The target is mitochondrial glutaredoxin-2: MGKEQARKIVEEAITKDKVVVFSKTYCPYCKMAKGSLDKVGAKYVVIELDNRNDGGAIQDALAEITGARTVPRVFISGKCIGGGSETQNLEKSGQLATMVA

The starting binder is a nanobody: EVQLVESGGGLVQPGGSLRLSCAASGFTSSLDIMGWFRQAPGQEREFVALILLRPDYTDYSDSAKGRFTISRDNAKNTVYLQMNSLKPEDTGVYFCAATLGYTNEFIESSIDYWGQGTQVTVSS

Folding the sequences together gives this model.
């Protein structure tokens, strides 16, 4: 079942690594989120949904888990912090550096 | 309904500069991303530059980076493309493009509104 497998992929990814970005390679907000993480020196894992056959199913699972289907979906310590705008706001306020430390 | 009107195109020598403007009118409060594509004769439209209208972020194609600067005025209804160090390869029709706030993509198929285009010709 693609739905059950996609949810498992998301849950395993966000448990395995402290910072995970669900992304699409050409998405400007995804690039912005990665830029904010880079500025604070974060080590993060990127899952590029446009490079996967199951990318749409993973987006559906993200919608169920987080309430939003859009990319980027950014997780820190298993918790969704939001998308690109939320990540940039946290970076500019200094909170993002604390959260990824 | 949104209308995009470009201006500022023209003929310029290699090494010269042009500044393109794109004025957005109509129901502009839902716009999310604005930017520029260009099309040379016989080729597909290619991305040049984008600006996000709410957060502070711009991006450029490899060919534009370092030579072109996208910006917006304080009213947020007009976007500019400052083009410096122009080359014959920059010749083409430049299209203003805009997306509504429900998409995270800035590719030709995701554009909600296109301008009519303005011709830029770089020739000695």
């Amino acid at each position: 079942m693609g739905k059950e497998q996609a949810r498992k992929i998301v849950e395993e990814a966000i448990t395995k690594d402290k910072v995970v970005v669900f992304s699409k390679t050409y998405c400007p907000y995804c690039k912005m989120a990665k830029g904010s993480l880079d500025k604070v020196g974060a080590k993060y894992v990127v899952i590029e949904l446009d490079n996967r056959n199951d990318g749409g199913a993973i987006q559906d699972a993200l919608a169920e888990i987080t309430g939003a289907r859009t990319v980027p979906r950014v997780f820190i310590s298993g918790k969704c912090i939001g998308g690109g705008s939320e990540t940039q706001n946290l970076e500019k306020s200094g909170q993002l550096a604390t959260m990824v430390a | 309904e949104v209308q995009l009107v470009e201006s500022g195109g023209g003929l310029v020598q290699p090494g010269g500069s042009l500044r393109l403007s794109c004025a957005a009118s109509g129901f502009t409060s839902s716009l999310d991303i604005m930017g520029w594509f260009r099309q040379a004769p016989g080729q597909e439209r290619e991305f040049v530059a984008l600006i996000l209208l709410r957060p502070d972020y711009t991006d450029y194609s490899d060919s534009a980076k370092g030579r072109f600067t996208i910006s917006r005025d304080n009213a947020k209804n007009t976007v500019y493309l400052q083009m410096n160090s122009l080359k014959p390869e920059d010749t083409g029709v430049y299209f203003c493009a805009a997306t509504l706030g429900y998409t995270n993509e800035f590719i030709e198929s995701s554009i909600d509104y296109w301008g009519q285009g303005t011709q830029v010709t770089v020739s000695s």

The site spans target Pro28, Tyr29, Lys31, Met32, Ser85, Gln88 and Lys92 in helices, and Lys24, Tyr26, Cys27, Thr70 and Val71 in loops. The binder's CDR1 meets target Tyr29, CDR2 lies against the helices, and CDR3 reaches the loops. All structures and binding effects here are computed predictions, not experimental findings.

Every mutation is in the binder, numbered sequentially rather than by an antibody scheme. Each variant is compared with its parent, the best design so far.

Could tyrosine 57 to phenylalanine and asparagine 104 to aspartate cost the binder some grip? No, the predicted grip tightens, and both carry forward. Phe57 needs no hydroxyl to stay against target Pro28, Lys31 and Met32. Asp104 trades a hydrogen bond to the target's Val71 backbone for a salt bridge with its Lys24, while binder Tyr102 takes over that backbone. The charge pair plausibly helps, though neither mutation is tested alone.

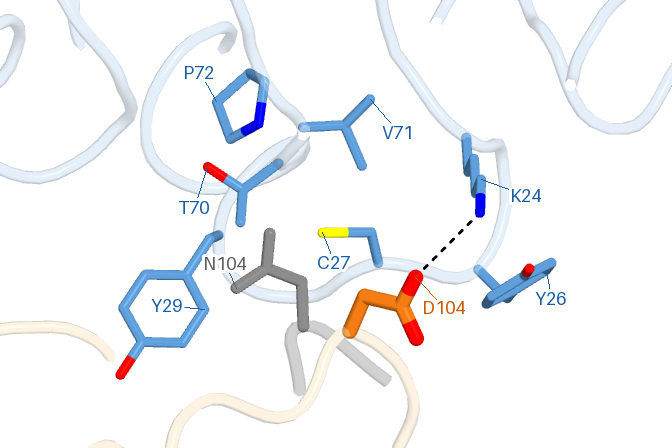
Asparagine 104 to aspartate, with the old side chain gray, the new one orange and target residues, including Lys24 and Val71, blue. Throughout, dashed lines are the polar contacts of just the one model drawn; the text goes by what most predictions agree on, which may be fewer bonds.

Are leucine 52 to histidine and aspartate 104 to asparagine gain-of-affinity substitutions? No, predicted affinity falls sharply, and no reliable binding geometry emerges. The pair puts a polar ring where leucine touched target Tyr29 and removes the charge facing target Lys24. Either could hurt.

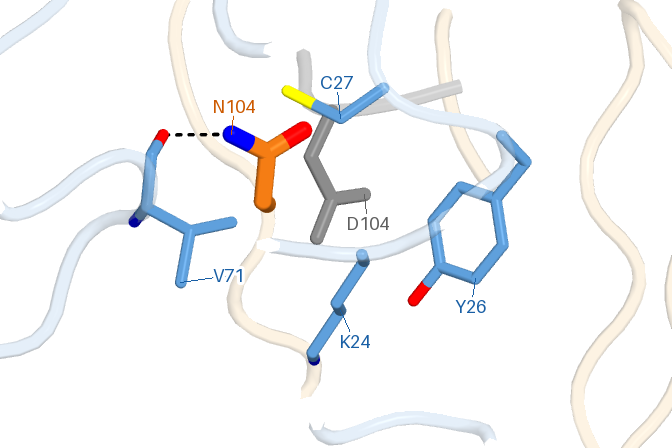
Aspartate 104 to asparagine, near target Lys24, Tyr26 and Cys27.

Do leucine 52 to phenylalanine, phenylalanine 57 to glutamate and tyrosine 102 to leucine strengthen or weaken the complex? They greatly weaken the modelled complex, leaving its arrangement uncertain. Glutamate may be a poor substitute for a ring resting on the target's nonpolar Pro28 and Met32, and Phe52 may crowd the interface.

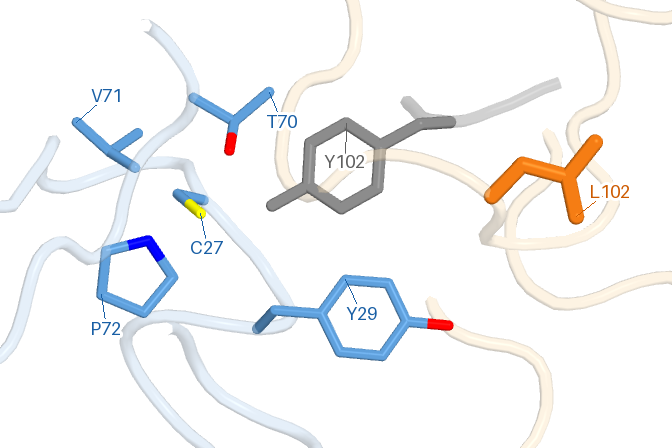
Tyrosine 102 to leucine, near target Tyr29, Thr70 and Val71.

Could proline 55 to glycine, leucine 100 to glutamate and tyrosine 102 to aspartate loosen the binder's hold? No, the computed hold tightens, and this variant becomes the parent. Gly55 only grazes the target, Glu100 makes no lasting contact, and Asp102 keeps just target Thr70. However, binder Asp32 and Ile33 gain contacts with target Tyr29, and Leu52 regains target Met32. Perhaps glycine's flexibility lets the loops settle.

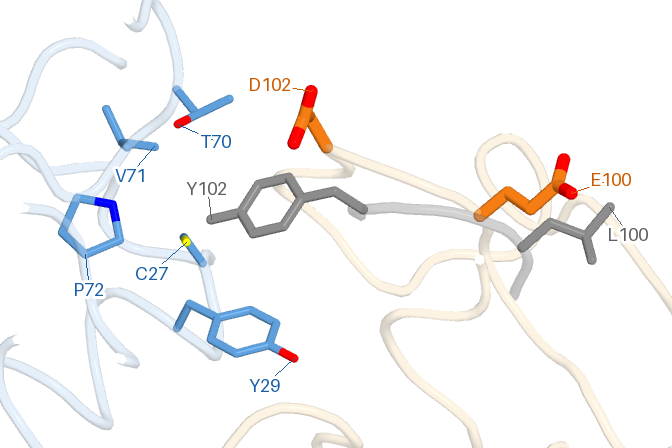
Tyrosine 102 to aspartate and leucine 100 to glutamate, with target Tyr29 and Thr70.

Is affinity gained with leucine 52 to glutamine, aspartate 56 to tyrosine and glutamate 105 to aspartate? No, predicted affinity plunges, and the binder cannot be placed reliably. In the parent, Leu52 nestles among target Pro28, Tyr29 and Met32, Asp56 pairs with target Lys92, and Glu105 touches target Tyr26. Added polarity, lost charge and shorter reach could each contribute.

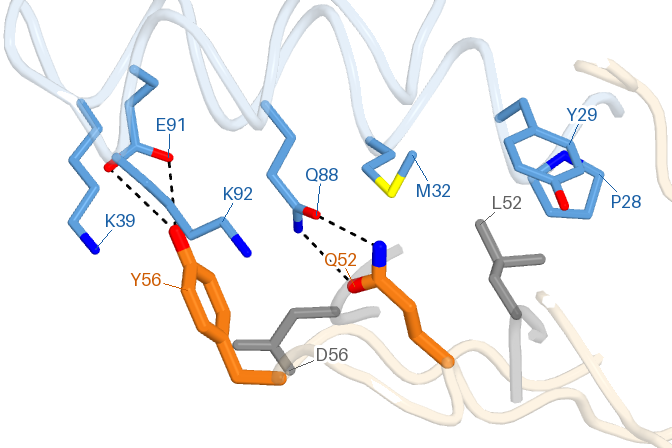
Aspartate 56 to tyrosine and leucine 52 to glutamine, with target Tyr29, Met32 and Lys92.

Do leucine 52 to tyrosine, arginine 54 to glycine and aspartate 104 to glycine make the complex stronger or weaker? Much weaker, the prediction says, with no trustworthy structure to inspect. The glycines delete side chains that met target Tyr29 and Lys24, while tyrosine may be too bulky for leucine's place.

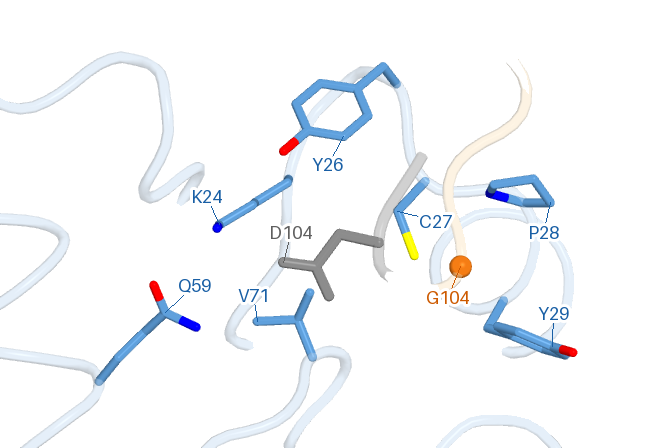
Aspartate 104 to glycine, near target Lys24, Tyr26 and Val71.

Could isoleucine 33 to valine, aspartate 56 to serine and aspartate 59 to threonine cost some grip? Yes, the predicted grip loosens greatly. The CDR2 salt bridges to target Lys92 and Lys31 vanish, and target Tyr29 loses contacts with binder positions 32, 33 and 54. New hydrogen bonds from binder Asp104 apparently cannot compensate.

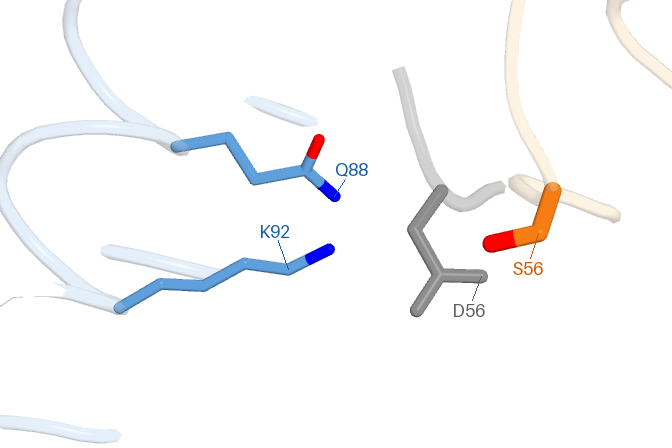
Aspartate 56 to serine, with target Gln88 and Lys92.

Are aspartate 32 to leucine, arginine 54 to isoleucine and aspartate 56 to glutamine a gain for affinity? No, they reduce computed affinity. Leu32 keeps only its backbone hydrogen bond to target Tyr29, and Ile54 loses the bond to target Ser85. Gln56 offers target Lys92 a neutral hydrogen bond, probably worth less than the former salt bridge.

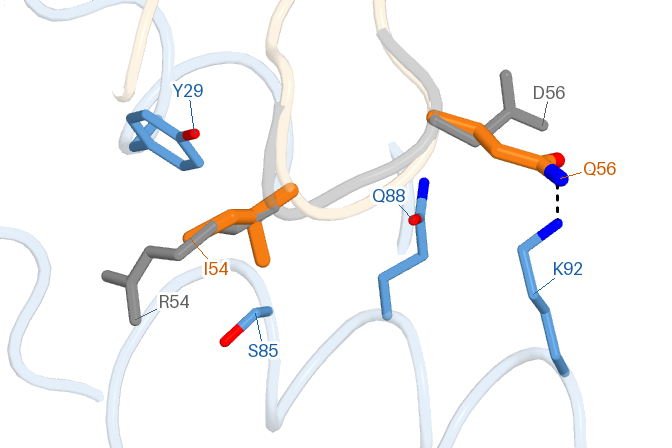
Arginine 54 to isoleucine and aspartate 56 to glutamine, with target Tyr29, Ser85 and Lys92.

Do leucine 52 to phenylalanine, phenylalanine 57 to tryptophan and glutamate 105 to tryptophan strengthen or weaken binding? They weaken predicted binding severely, and no dependable placement is found. Binder positions 52 and 57 share target Pro28 and Met32, so enlarging both may overfill that patch.

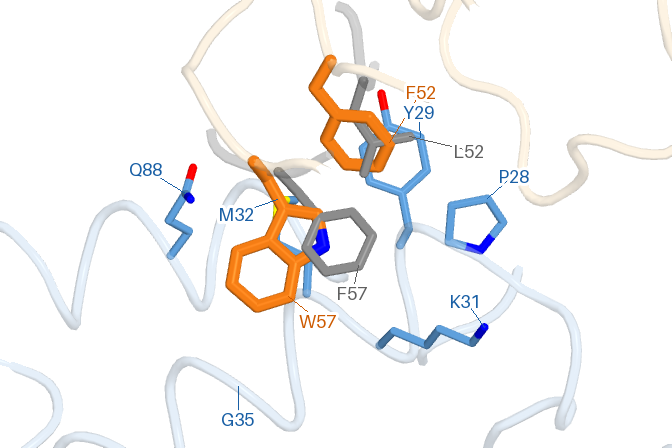
Leucine 52 to phenylalanine and phenylalanine 57 to tryptophan, with target Pro28 and Met32.

Could aspartate 32 to lysine, aspartate 56 to glutamate and aspartate 104 to asparagine loosen the hold? Yes, the modelled hold slackens. Glu56 preserves the salt bridge to target Lys92, but Asn104 loses the one to target Lys24, and Lys32 gives up a side-chain hydrogen bond to target Tyr29. The missing charge pair is a reasonable suspect.

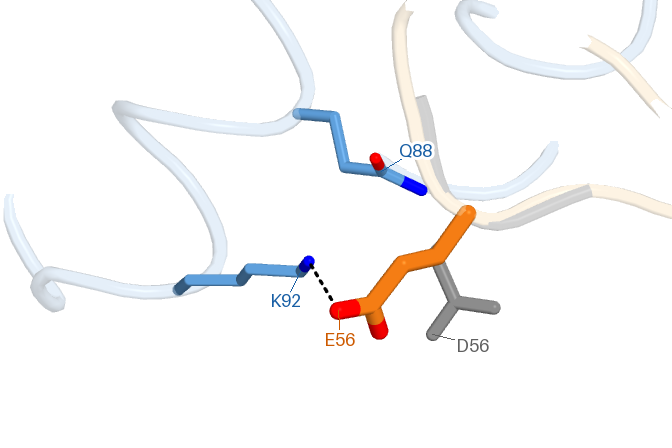
Aspartate 56 to glutamate, with target Gln88 and Lys92.

Is affinity improved by arginine 54 to phenylalanine, glycine 55 to lysine and aspartate 56 to glutamate? No, it is predicted to drop steeply. Lys55 reaches target Met32, Ser85 and Asn89, and Glu56 keeps the salt bridge. Yet Phe54 disengages, binder Asp32 and Ile33 lose contacts with target Tyr29, and Leu52 leaves target Pro28. The new contacts seem to come at the expense of more valuable ones.

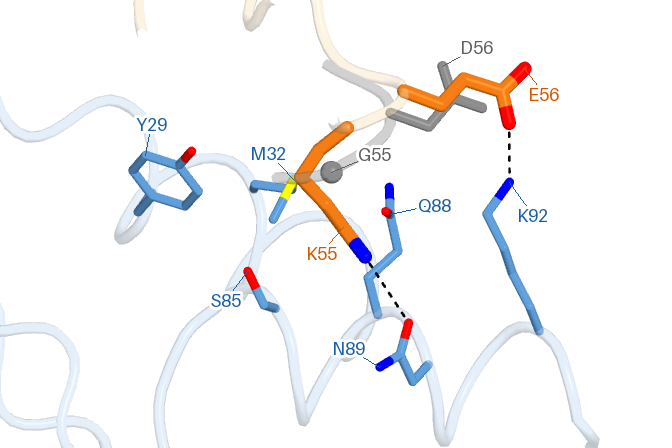
Glycine 55 to lysine and aspartate 56 to glutamate, with target Met32, Asn89 and Lys92.

Do aspartate 32 to leucine, glutamate 105 to arginine and isoleucine 111 to valine strengthen or weaken the complex? They strengthen the predicted complex, making this the new parent. Leu32 retains only the backbone bond to target Tyr29, Arg105 leans on target Tyr26 as glutamate did, and position 111 still makes no stable contact. These contacts do not explain the gain.

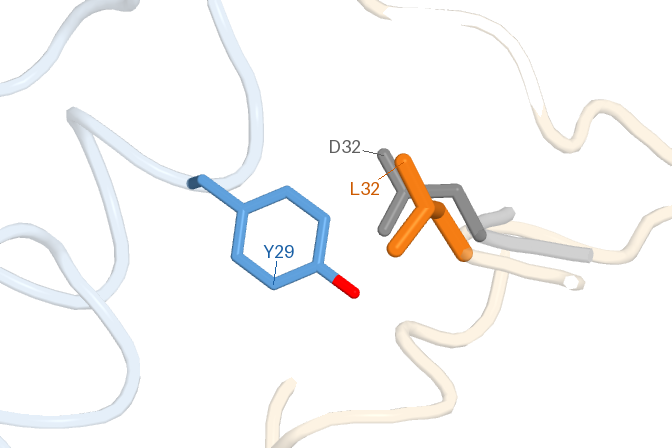
Aspartate 32 to leucine, beside target Tyr29.

Could isoleucine 33 to tryptophan and aspartate 59 to glycine cost the binder grip? Yes, much of the predicted grip goes, and the binder's position becomes uncertain. Glycine cannot form the salt bridge to target Lys31, and tryptophan may not fit where isoleucine met target Tyr29.

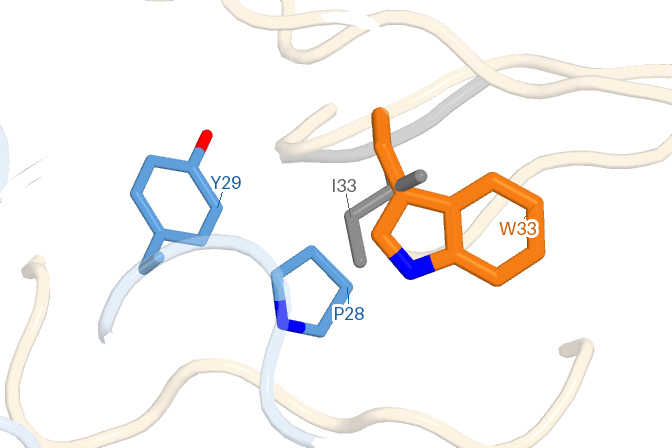
Isoleucine 33 to tryptophan, overlaid on the parent's pose, with target Pro28 and Tyr29.

Are aspartate 56 to serine and arginine 105 to isoleucine gain-of-affinity mutations? No, computed affinity is far lower. Ser56 still hydrogen bonds to target Gln88 and Lys92, and Ile105 still touches target Tyr26. The visible loss is the salt bridge to Lys92, suggesting that charge matters there, though removing arginine may also count.

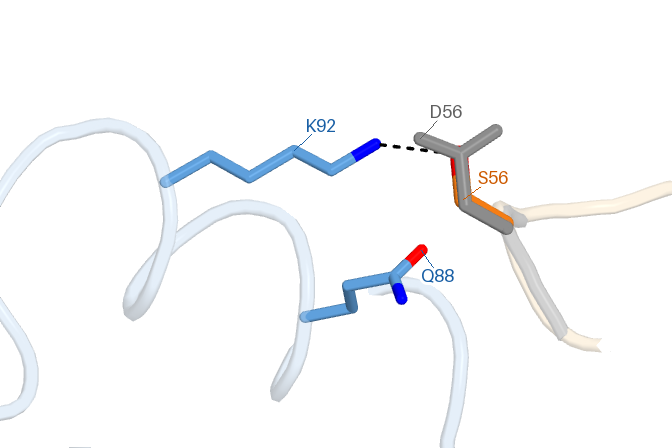
Aspartate 56 to serine, beside target Gln88 and Lys92.

Do isoleucine 33 to tryptophan and aspartate 104 to glutamine leave the complex stronger or weaker? The modelled complex is far weaker. Trp33 loses isoleucine's contact with target Tyr29, and neutral Gln104 merely brushes target Lys24 and Tyr26. Both lost packing and the lost salt bridge could be responsible.

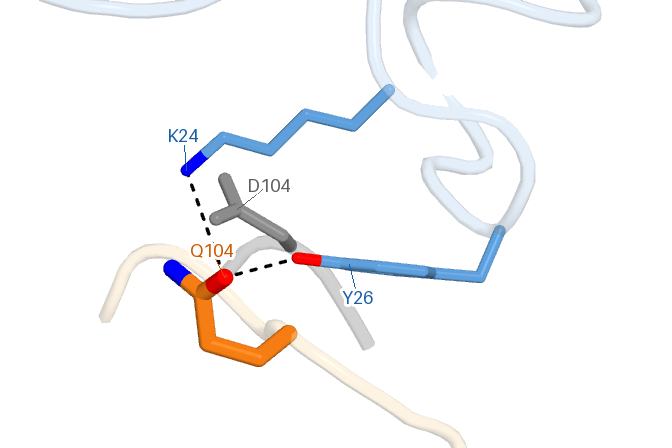
Aspartate 104 to glutamine, with the parent overlaid on the variant's pose, near target Lys24 and Tyr26.

Could leucine 32 to isoleucine, leucine 52 to aspartate and aspartate 102 to glutamate loosen the grip? Yes, the expected grip is much looser, with no credible binding geometry. The mutations at 32 and 102 are chemically mild, so suspicion falls on Asp52, which would bring a charge against target Pro28, Tyr29 and Met32.

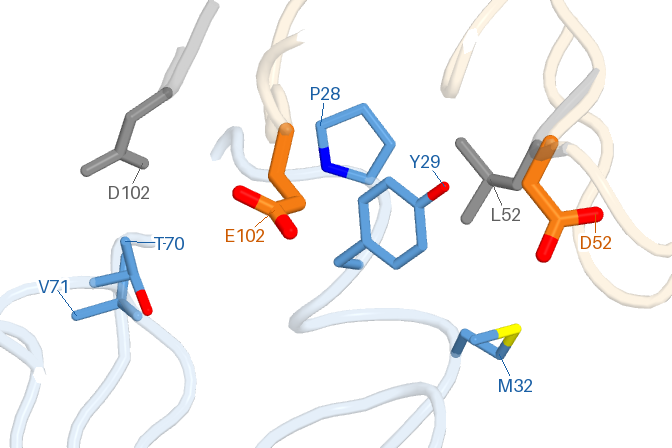
Aspartate 102 to glutamate and leucine 52 to aspartate, overlaid on the parent's pose, with target Tyr29, Met32 and Thr70.

The best design carries Leu32, Gly55, Phe57, Glu100, Asp102, Asp104, Arg105 and Val111, and is predicted to bind far better than the start. Its sequence is: EVQLVESGGGLVQPGGSLRLSCAASGFTSSLLIMGWFRQAPGQEREFVALILLRGDFTDYSDSAKGRFTISRDNAKNTVYLQMNSLKPEDTGVYFCAATEGDTDRFIESSVDYWGQGTQVTVSS

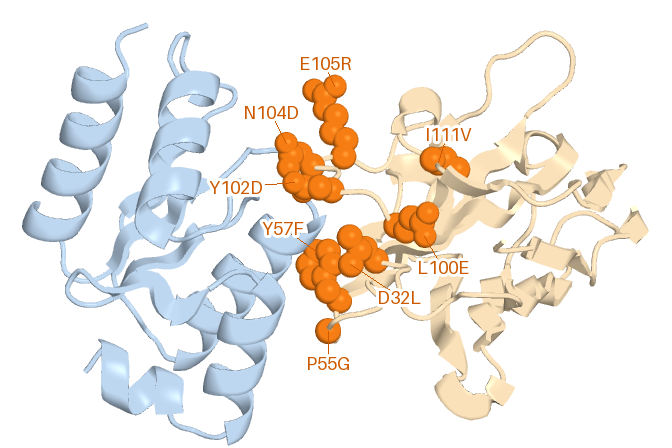
The final complex, with the target pale blue, the binder pale orange and side chains that differ from the start as orange spheres.

What does this target want from a binder? Because the mutations come in groups, the lesson at any single position is an inference. The predictions favor moderately sized hydrophobic side chains over target Pro28, Tyr29 and Met32, supplied by binder Ile33, Leu50, Leu52 and Phe57. Binder Leu32 and Arg54 add backbone hydrogen bonds to that tyrosine. Around this patch, the predictions favor acids facing lysines: binder Asp56, Asp59 and Asp104 pair with target Lys92, Lys31 and Lys24, respectively. Glycine at binder position 55 and arginine at 105 are compatible with this arrangement.

The predictions discourage neutralizing those aspartates, resizing binder Ile33, replacing Arg54, or adding contacts at the expense of those around target Tyr29. Above all, they argue against aromatic, polar or charged replacements for binder Leu52, since every variant carrying one lacks a reliable modelled complex.